# Mutations at the interface between a nanobody and a DUF3846 protein

## The starting design and its site

The starting design was a 112-residue nanobody (VHH) modelled against a DUF3846 domain-containing protein from unclassified Caudoviricetes. All structures and outcomes described here were computed, and none was measured in an experiment.

Target sequence: MKGVVVTTNHEVRVEDFSDPLYKTVGSAVGGYIEHVHPMRLARPLCMIVNEEGRLLDLPLNHIGSFFYGTDQHGEPIVGNIVVMKDGYRNGEPDIVGLDDSEVERVKYTISTLMSMMNLQPKGDNT

Starting design: EVQLVESGGGLVQAGGSLRLSCVASGITINDFGMAWYRQPPGNERDWVATIFFDKTYYADSVKGRFTVSRDNAKNTLYLQMNSLEPEDTATYYCWDSFRNIWGQGTLVTVSS

Predicted structure:
């Protein structure tokens, strides 16, 4: 199942997550996962974050915070985020992967947002 | 003066059809996710449909009956509603996700 990872260093990568997602997506966000429906990310797209990110003192995620709407309600997103999709697995509501065209469109959206916010991958020292 | 203005609501009998329009002004609609929501009387606002680039998504309750589309030349989002049921009675809202902007809504009443 594919998701788009956005790091706190403003890096964007596509990752193919195998089951169980709590382990594989958990590894990408650095702990226990929390499923959120952020203010600026249209359903069925969803965002997965580290459930304990503030307890672990993780750095701010500017892209995650924009999607969540931190500027309107003050609750920041910290740590890496993963963009995936709501769907059904075994007849039950669950997180599902993005198809290849959804991946490309999500990446384009995030790239445009980073450009608008003047964010660049960390390690650009010049 | 950024606005989304919905129109096309009204009274229709069960089994009928309506087409809702959402005209944007002060902004150009884009690919980054626009949606229709509805608020039934006395209830919370529920997601109905999303258009994201060329992708369309629907709530289970409306799949196969409703179609979301976009006409960029007219700066307009559409919702085609077919096979309407009394449970579709609601105020329908247009939403621009990237800007978090809502329209004022248009009332749809479906009589049995």
């Amino acid at each position: 199942m594919k998701g788009v990872v956005v790091t706190t260093n403003h890096e964007v990568r596509v990752e193919d997550f195998s089951d169980p997602l709590y382990k594989t997506v958990g590894s990408a966000v650095g702990g226990y996962i929390e499923h959120v429906h952020p203010m600026r990310l249209a359903r069925p797209l969803c965002m997965i974050v580290n459930e304990e990110g503030r307890l672990l003192d993780l750095p701010l995620n500017h892209i995650g915070s924009f999607f969540y709407g931190t500027d309107q309600h003050g609750e920041p997103i910290v740590g890496n985020i993963v963009v995936m999709k709501d769907g059904y697995r075994n007849g039950e509501p669950d997180i599902v992967g993005l198809d290849d065209s959804e991946v490309e469109r999500v990446k384009y959206t995030i790239s445009t947002l980073m450009s608008m916010m003047n964010l660049q991958p960390k390690g650009d020292n010049t | 003066e950024v606005q989304l203005v919905e129109s096309g609501g009204g009274l229709v009998q069960a089994g009928g059809s309506l087409r809702l329009s959402c005209v944007a002004s002060g902004i150009t609609i884009n690919d980054f996710g626009m949606a229709w929501y509805r608020q039934p009387p006395g209830n919370e606002r529920d997601w109905v449909a999303t258009i994201f680039f060329d992708k369309t998504y629907y709530a289970d309750s409306v799949k196969g009956r409703f179609t979301v589309s976009r006409d960029n030349a007219k700066n307009t989002l559409y919702l085609q509603m077919n096979s309407l049921e009394p449970e579709d009675t609601a105020t329908y809202y247009c939403w621009d996700s990237f800007r978090n902007i809502w329209g004022q809504g248009t009332l749809v009443t479906v009589s049995s």

Residues are numbered sequentially along each chain, without an antibody numbering scheme.

Binder F32 in CDR1 and F52 and F53 in CDR2 lay along the target helix bearing R105, V106, Y108, T109 and T112. Beside them, binder D54 and K55 formed salt bridges with target R105 and D99, respectively. Binder W47, T50, Y57, W95 and S97 lined the target loop running from M39 to P44, while F98 in CDR3 reached a hydrophobic patch around target F66 and L113. Each candidate was made from, and compared with, the best design so far, called the incumbent.

## CDR1 and the CDR2 face on the target helix

The first candidate carried I29L, at a CDR1 position with no steady target contact. With I29L in place, the binder was predicted to outbind the incumbent, and the mutation was kept. L29 made no lasting contact either, so the contacts did not explain the gain.

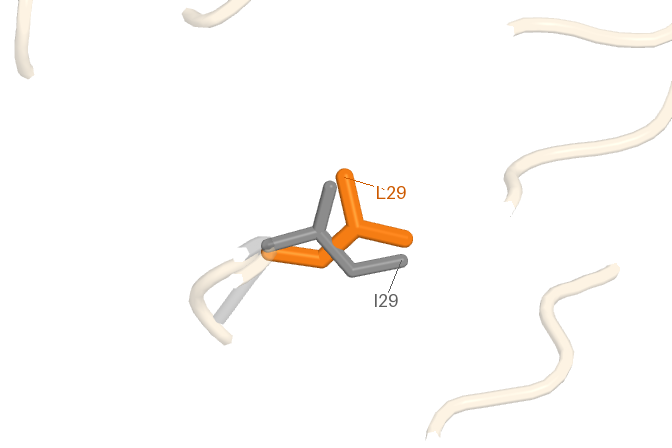
The binder's I29L site, with the old side chain in gray and the new in orange; target residues, blue in other close-ups, are too distant to be drawn. Only one of the repeated predictions is pictured each time, with dashes for its possible hydrogen bonds; some don't hold up in repeat predictions, and the text doesn't count them.

F53K replaced a binder ring that rested against target R105 and Y108. The predicted outcome for engagement of the target was a large loss. The complex could not be modelled with confidence. Lysine probably gave up aromatic packing while bringing a positive charge near the target arginine.

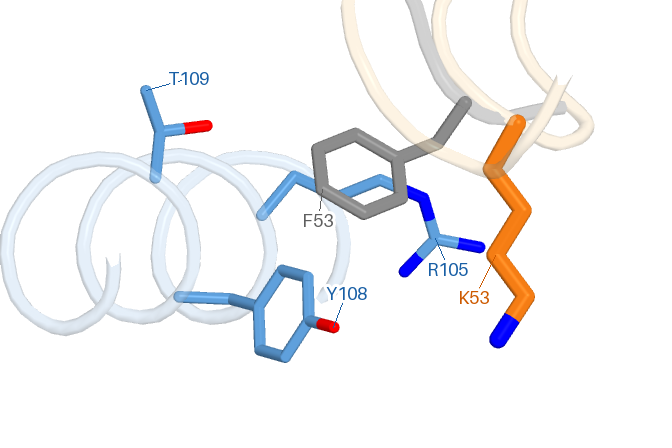
Binder mutation F53K with target R105, Y108 and T109.

D54N altered the binder aspartate that formed a salt bridge with target R105. Applied to this binder, it was predicted to be highly detrimental to binding. No reliable binding mode emerged. Because asparagine has nearly the shape of aspartate, the missing charge was the likely cause.

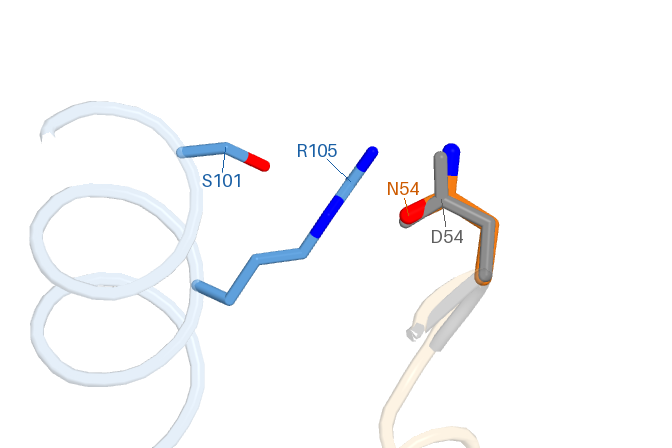
Binder mutation D54N with target S101 and R105.

F52Y added a hydroxyl to the binder ring lying against target L45, R105 and V106. In this variant, the modelled hold on the target was essentially unchanged, and F52 was retained. Y52 preserved the packing and added hydrogen bonds to target T109 and the backbone of R105 and V106. These may only have repaid the cost of removing the hydroxyl from water.

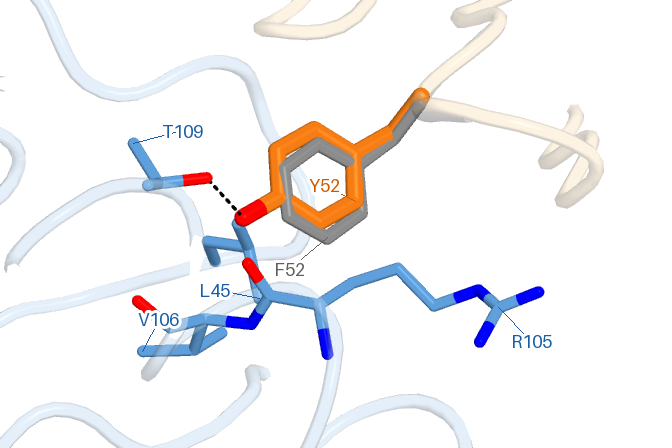
Binder mutation F52Y with target L45, R105, V106 and T109.

## CDR3 at the hydrophobic patch

S97Q/F98L changed binder S97, which touched target A42, and F98, which contacted target F66, T109, L113 and M116. With both in place, the binder was predicted to fall far short of the incumbent. Its placement on the target became uncertain. Crowding by glutamine or reduced coverage by leucine could have contributed, but the pair did not separate these effects.

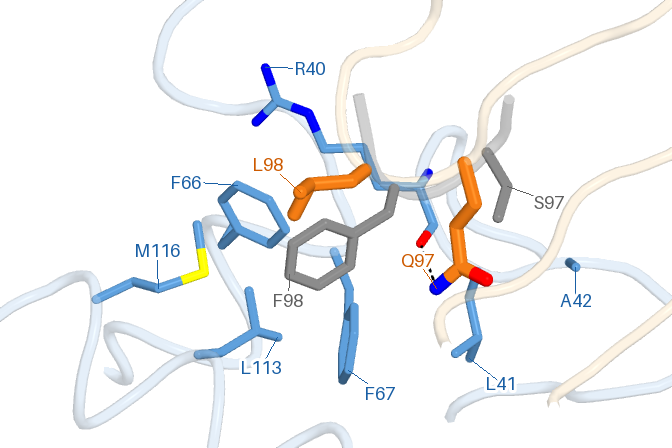
Binder mutations S97Q/F98L with target residues including A42, F66, L113 and M116.

## The target helix and adjoining loop

D54R reversed the charge of the binder residue paired with target R105. The computed result was a large loss of binding. No dependable structure was obtained, although repulsion between the arginines was plausible. Together with D54N, this suggested that the position needed a negative charge.

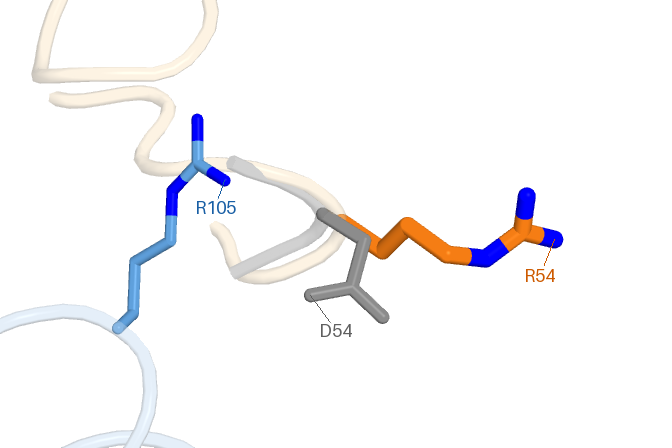
Binder mutation D54R with target R105.

F52M put a flexible side chain in place of the binder ring contacting target L45, R105 and V106. It was predicted to be strongly detrimental to binding. M52 reached only target L45, binder W47 lost its contact with target P44, and binder K55 lost its hydrogen bond to target S101. Since tyrosine had been tolerated, an aromatic ring here probably helped to seat the surrounding interface.

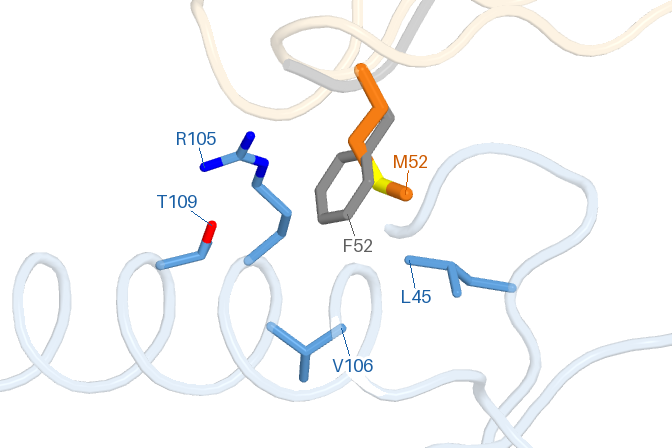
Binder mutation F52M with target L45, R105, V106 and T109.

F53V shortened the binder side chain that lay against target R105 and Y108. In this variant, the predicted hold on the target was much weaker. V53 touched only R105. Although binder F52 gained contact with target E102, the salt bridge from binder D54 disappeared, and binder F32 and W47 lost target Y108 and P44, respectively. The F53 ring therefore seemed to support contacts beyond its own.

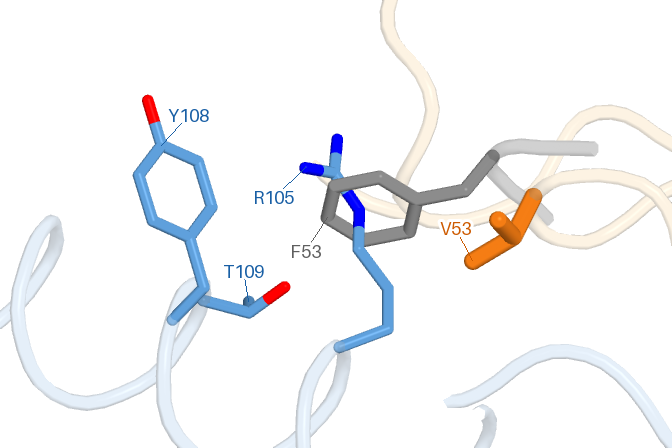
Binder mutation F53V with target R105, Y108 and T109.

F53I placed a somewhat larger aliphatic residue at the same binder position, beside target R105 and Y108. With it, the binder was predicted to underperform the incumbent by a wide margin. No trustworthy arrangement of the complex was found. The lysine, valine and isoleucine results together suggested a need for a flat aromatic face, which can stack against arginine and tyrosine.

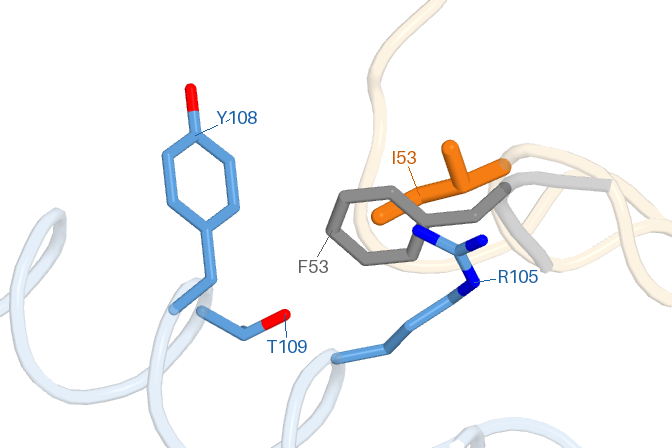
Binder mutation F53I with target R105, Y108 and T109.

F32Y/T50E changed binder F32, which rested on target Y108, T109 and T112, and binder T50, which hydrogen-bonded to the backbone of target R43. The expected outcome for engagement was a large loss. The new contacts could not be assigned with confidence. Burial of either the hydroxyl or the carboxylate may have been costly, but neither mutation was examined alone.

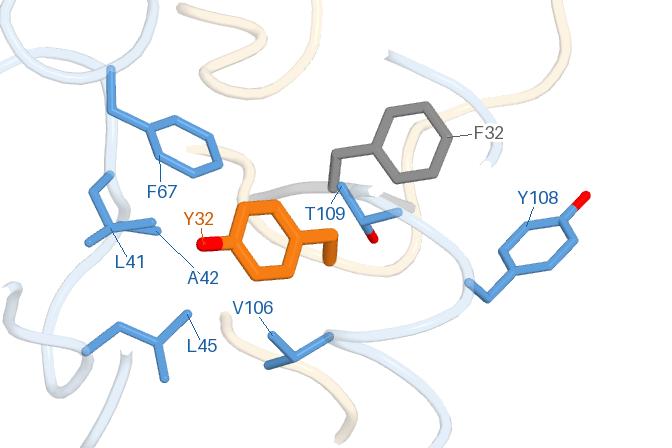
Binder mutation F32Y with target residues including L45, V106, Y108 and T109.

## The CDR1 periphery and CDR2

N30S changed a binder CDR1 residue that had no persistent contact with the target. It was predicted to be beneficial for binding and joined I29L in the incumbent. S30 also lacked a steady target partner. An effect on loop conformation was possible, but the contacts offered no explanation.

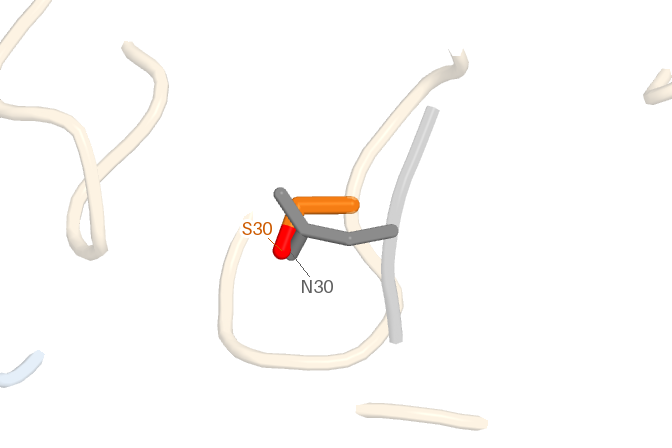
Binder mutation N30S, with no target residue near enough to be drawn.

F53K was then applied to the new incumbent, again replacing the binder ring next to target R105 and Y108. The modelled hold on the target was far weaker. As before, the binder could not be placed reliably, suggesting that N30S had not relieved its dependence on this ring.

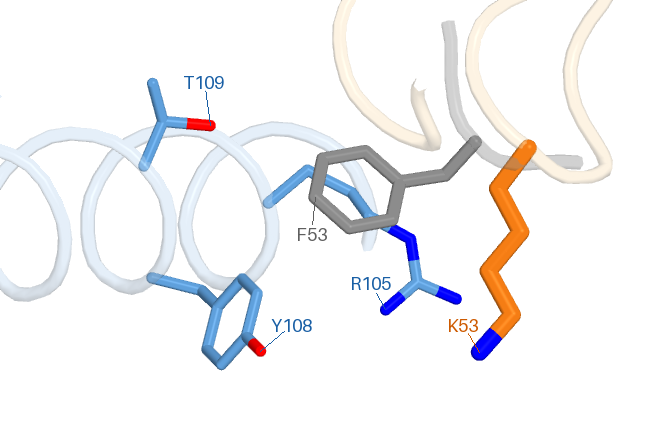
Binder mutation F53K with neighbouring target residues R105, Y108 and T109.

## CDR3 between the target loop and hydrophobic patch

S97G/F98G removed two binder side chains. In the incumbent, S97 touched target A42, while F98 contacted target F66, T109, L113 and M116 and made a backbone hydrogen bond to target R40. With the glycines in place, predicted binding fell far below that of the incumbent. G97 only grazed target M39 and R40, and G98 scarcely reached target R40 and F66. Binder F32 shifted from target Y108 and T112 to L113 and M116, binder W95 gained target R40, and binder N100 lost its hydrogen bond to target Q72. Lost packing and greater loop flexibility were both plausible causes.

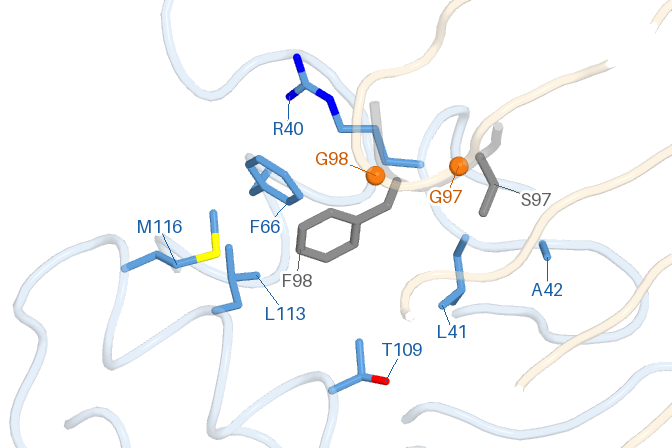
Binder mutations S97G/F98G with target residues including R40, A42, F66 and L113.

W95Y/F98I changed binder W95, which lay against target M39 and A42, together with F98 on the hydrophobic patch. The predicted outcome for engagement was an improvement, and both mutations were carried forward. Y95 stayed against target M39 and hydrogen-bonded to its backbone, while I98 retained only target F66 and L113. Binder S97 gained contact with target R40, and binder W102 with target M39. The smaller residues may have let CDR3 settle against the target loop, although neither could be credited alone.

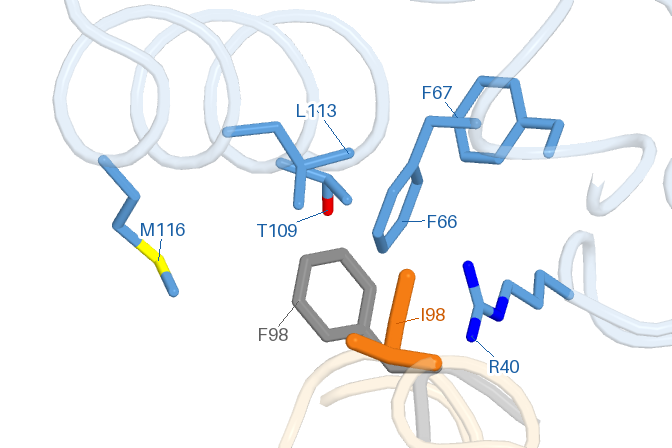
Binder mutation F98I with target residues including F66, T109, L113 and M116.

## The polar edge of CDR2

Y57E replaced a binder tyrosine that touched target P44 and hydrogen-bonded to target E102. It was predicted to be severely detrimental to binding. E57 kept the P44 contact and formed a salt bridge with target K85, but sat close to the negatively charged E102. Binder Y37 gained target M39, while binder K55 lost its hydrogen bond to target S101. Repulsion and loss of the tyrosine's hydrogen bond probably outweighed the new salt bridge.

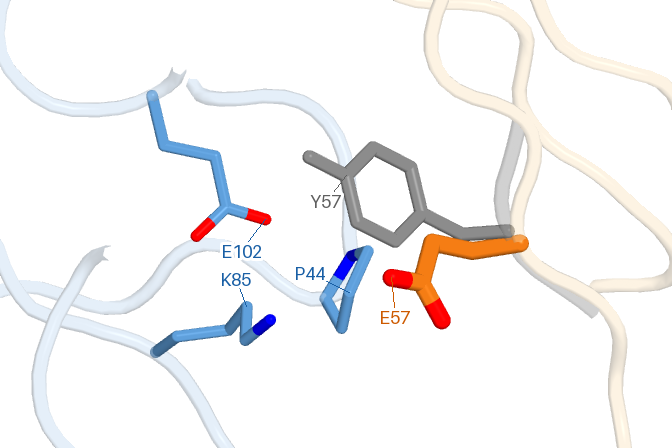
Binder mutation Y57E with target P44, K85 and E102.

K55N/Y57W changed the same tyrosine along with binder K55, which paired with target D99, hydrogen-bonded to S101 and lay against E102. In this variant, the computed hold on the target was much weaker. W57 still contacted target P44 and hydrogen-bonded to E102, against which it also packed, whereas N55 only brushed target S101, E102 and R105. Loss of the lysine's interactions was a plausible cause, but a penalty from tryptophan could not be excluded.

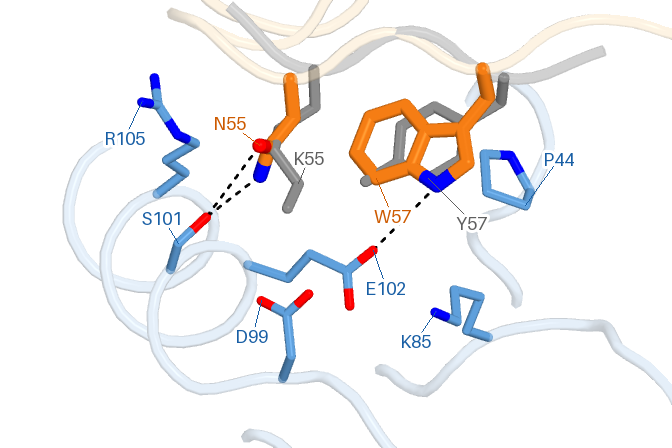
Binder mutations K55N/Y57W with target residues including P44, D99, S101 and E102.

## The CDR3 tip

S97A/I98L changed binder S97, now against target R40 and A42, and binder I98, against target F66 and L113. With both in place, the binder was predicted to roughly match the incumbent, which was retained. A97 and L98 kept the same partners, suggesting tolerance of conservative changes. This also cast suspicion on glutamine in S97Q/F98L, although that candidate had a different background.

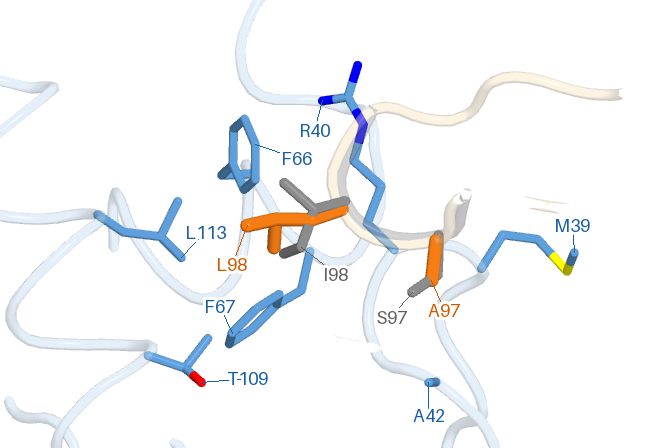
Binder mutations S97A/I98L with target residues including R40, A42, F66 and L113.

## The whole interface

The best design carried I29L/N30S/W95Y/F98I. It was predicted to bind far better than the starting design, and its interface was modelled with confidence.

Final design: EVQLVESGGGLVQAGGSLRLSCVASGITLSDFGMAWYRQPPGNERDWVATIFFDKTYYADSVKGRFTVSRDNAKNTLYLQMNSLEPEDTATYYCYDSIRNIWGQGTLVTVSS

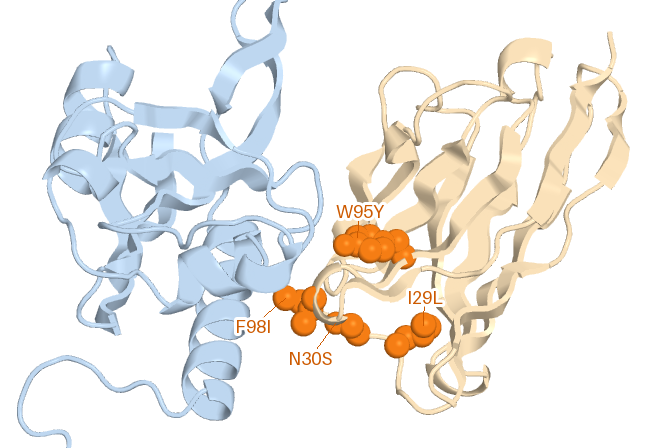
The final complex, with the target in pale blue, the binder in pale orange and side chains that differ from the start as orange spheres.

The predictions favored aromatic binder residues against the target helix: phenylalanine or tyrosine at position 52 and phenylalanine at 53. Around these, they favored an acidic residue at 54 facing target R105, lysine at 55 facing target D99, and an aromatic hydrogen-bond donor at 57 facing target E102. Binder F32 and T50 were best retained, though they were tested only jointly, and K55 was likewise changed only in a pair. In CDR3, the preferred combination was Y95 against target M39, serine or alanine at 97, and isoleucine or leucine at 98 against target F66 and L113. Binder L29 and S30 were favored despite having no steady target contact.

The predictions argued against nonaromatic residues at binder positions 52 and 53, loss or reversal of the charge at 54, an acidic residue beside target E102, and paired glycines at 97 and 98.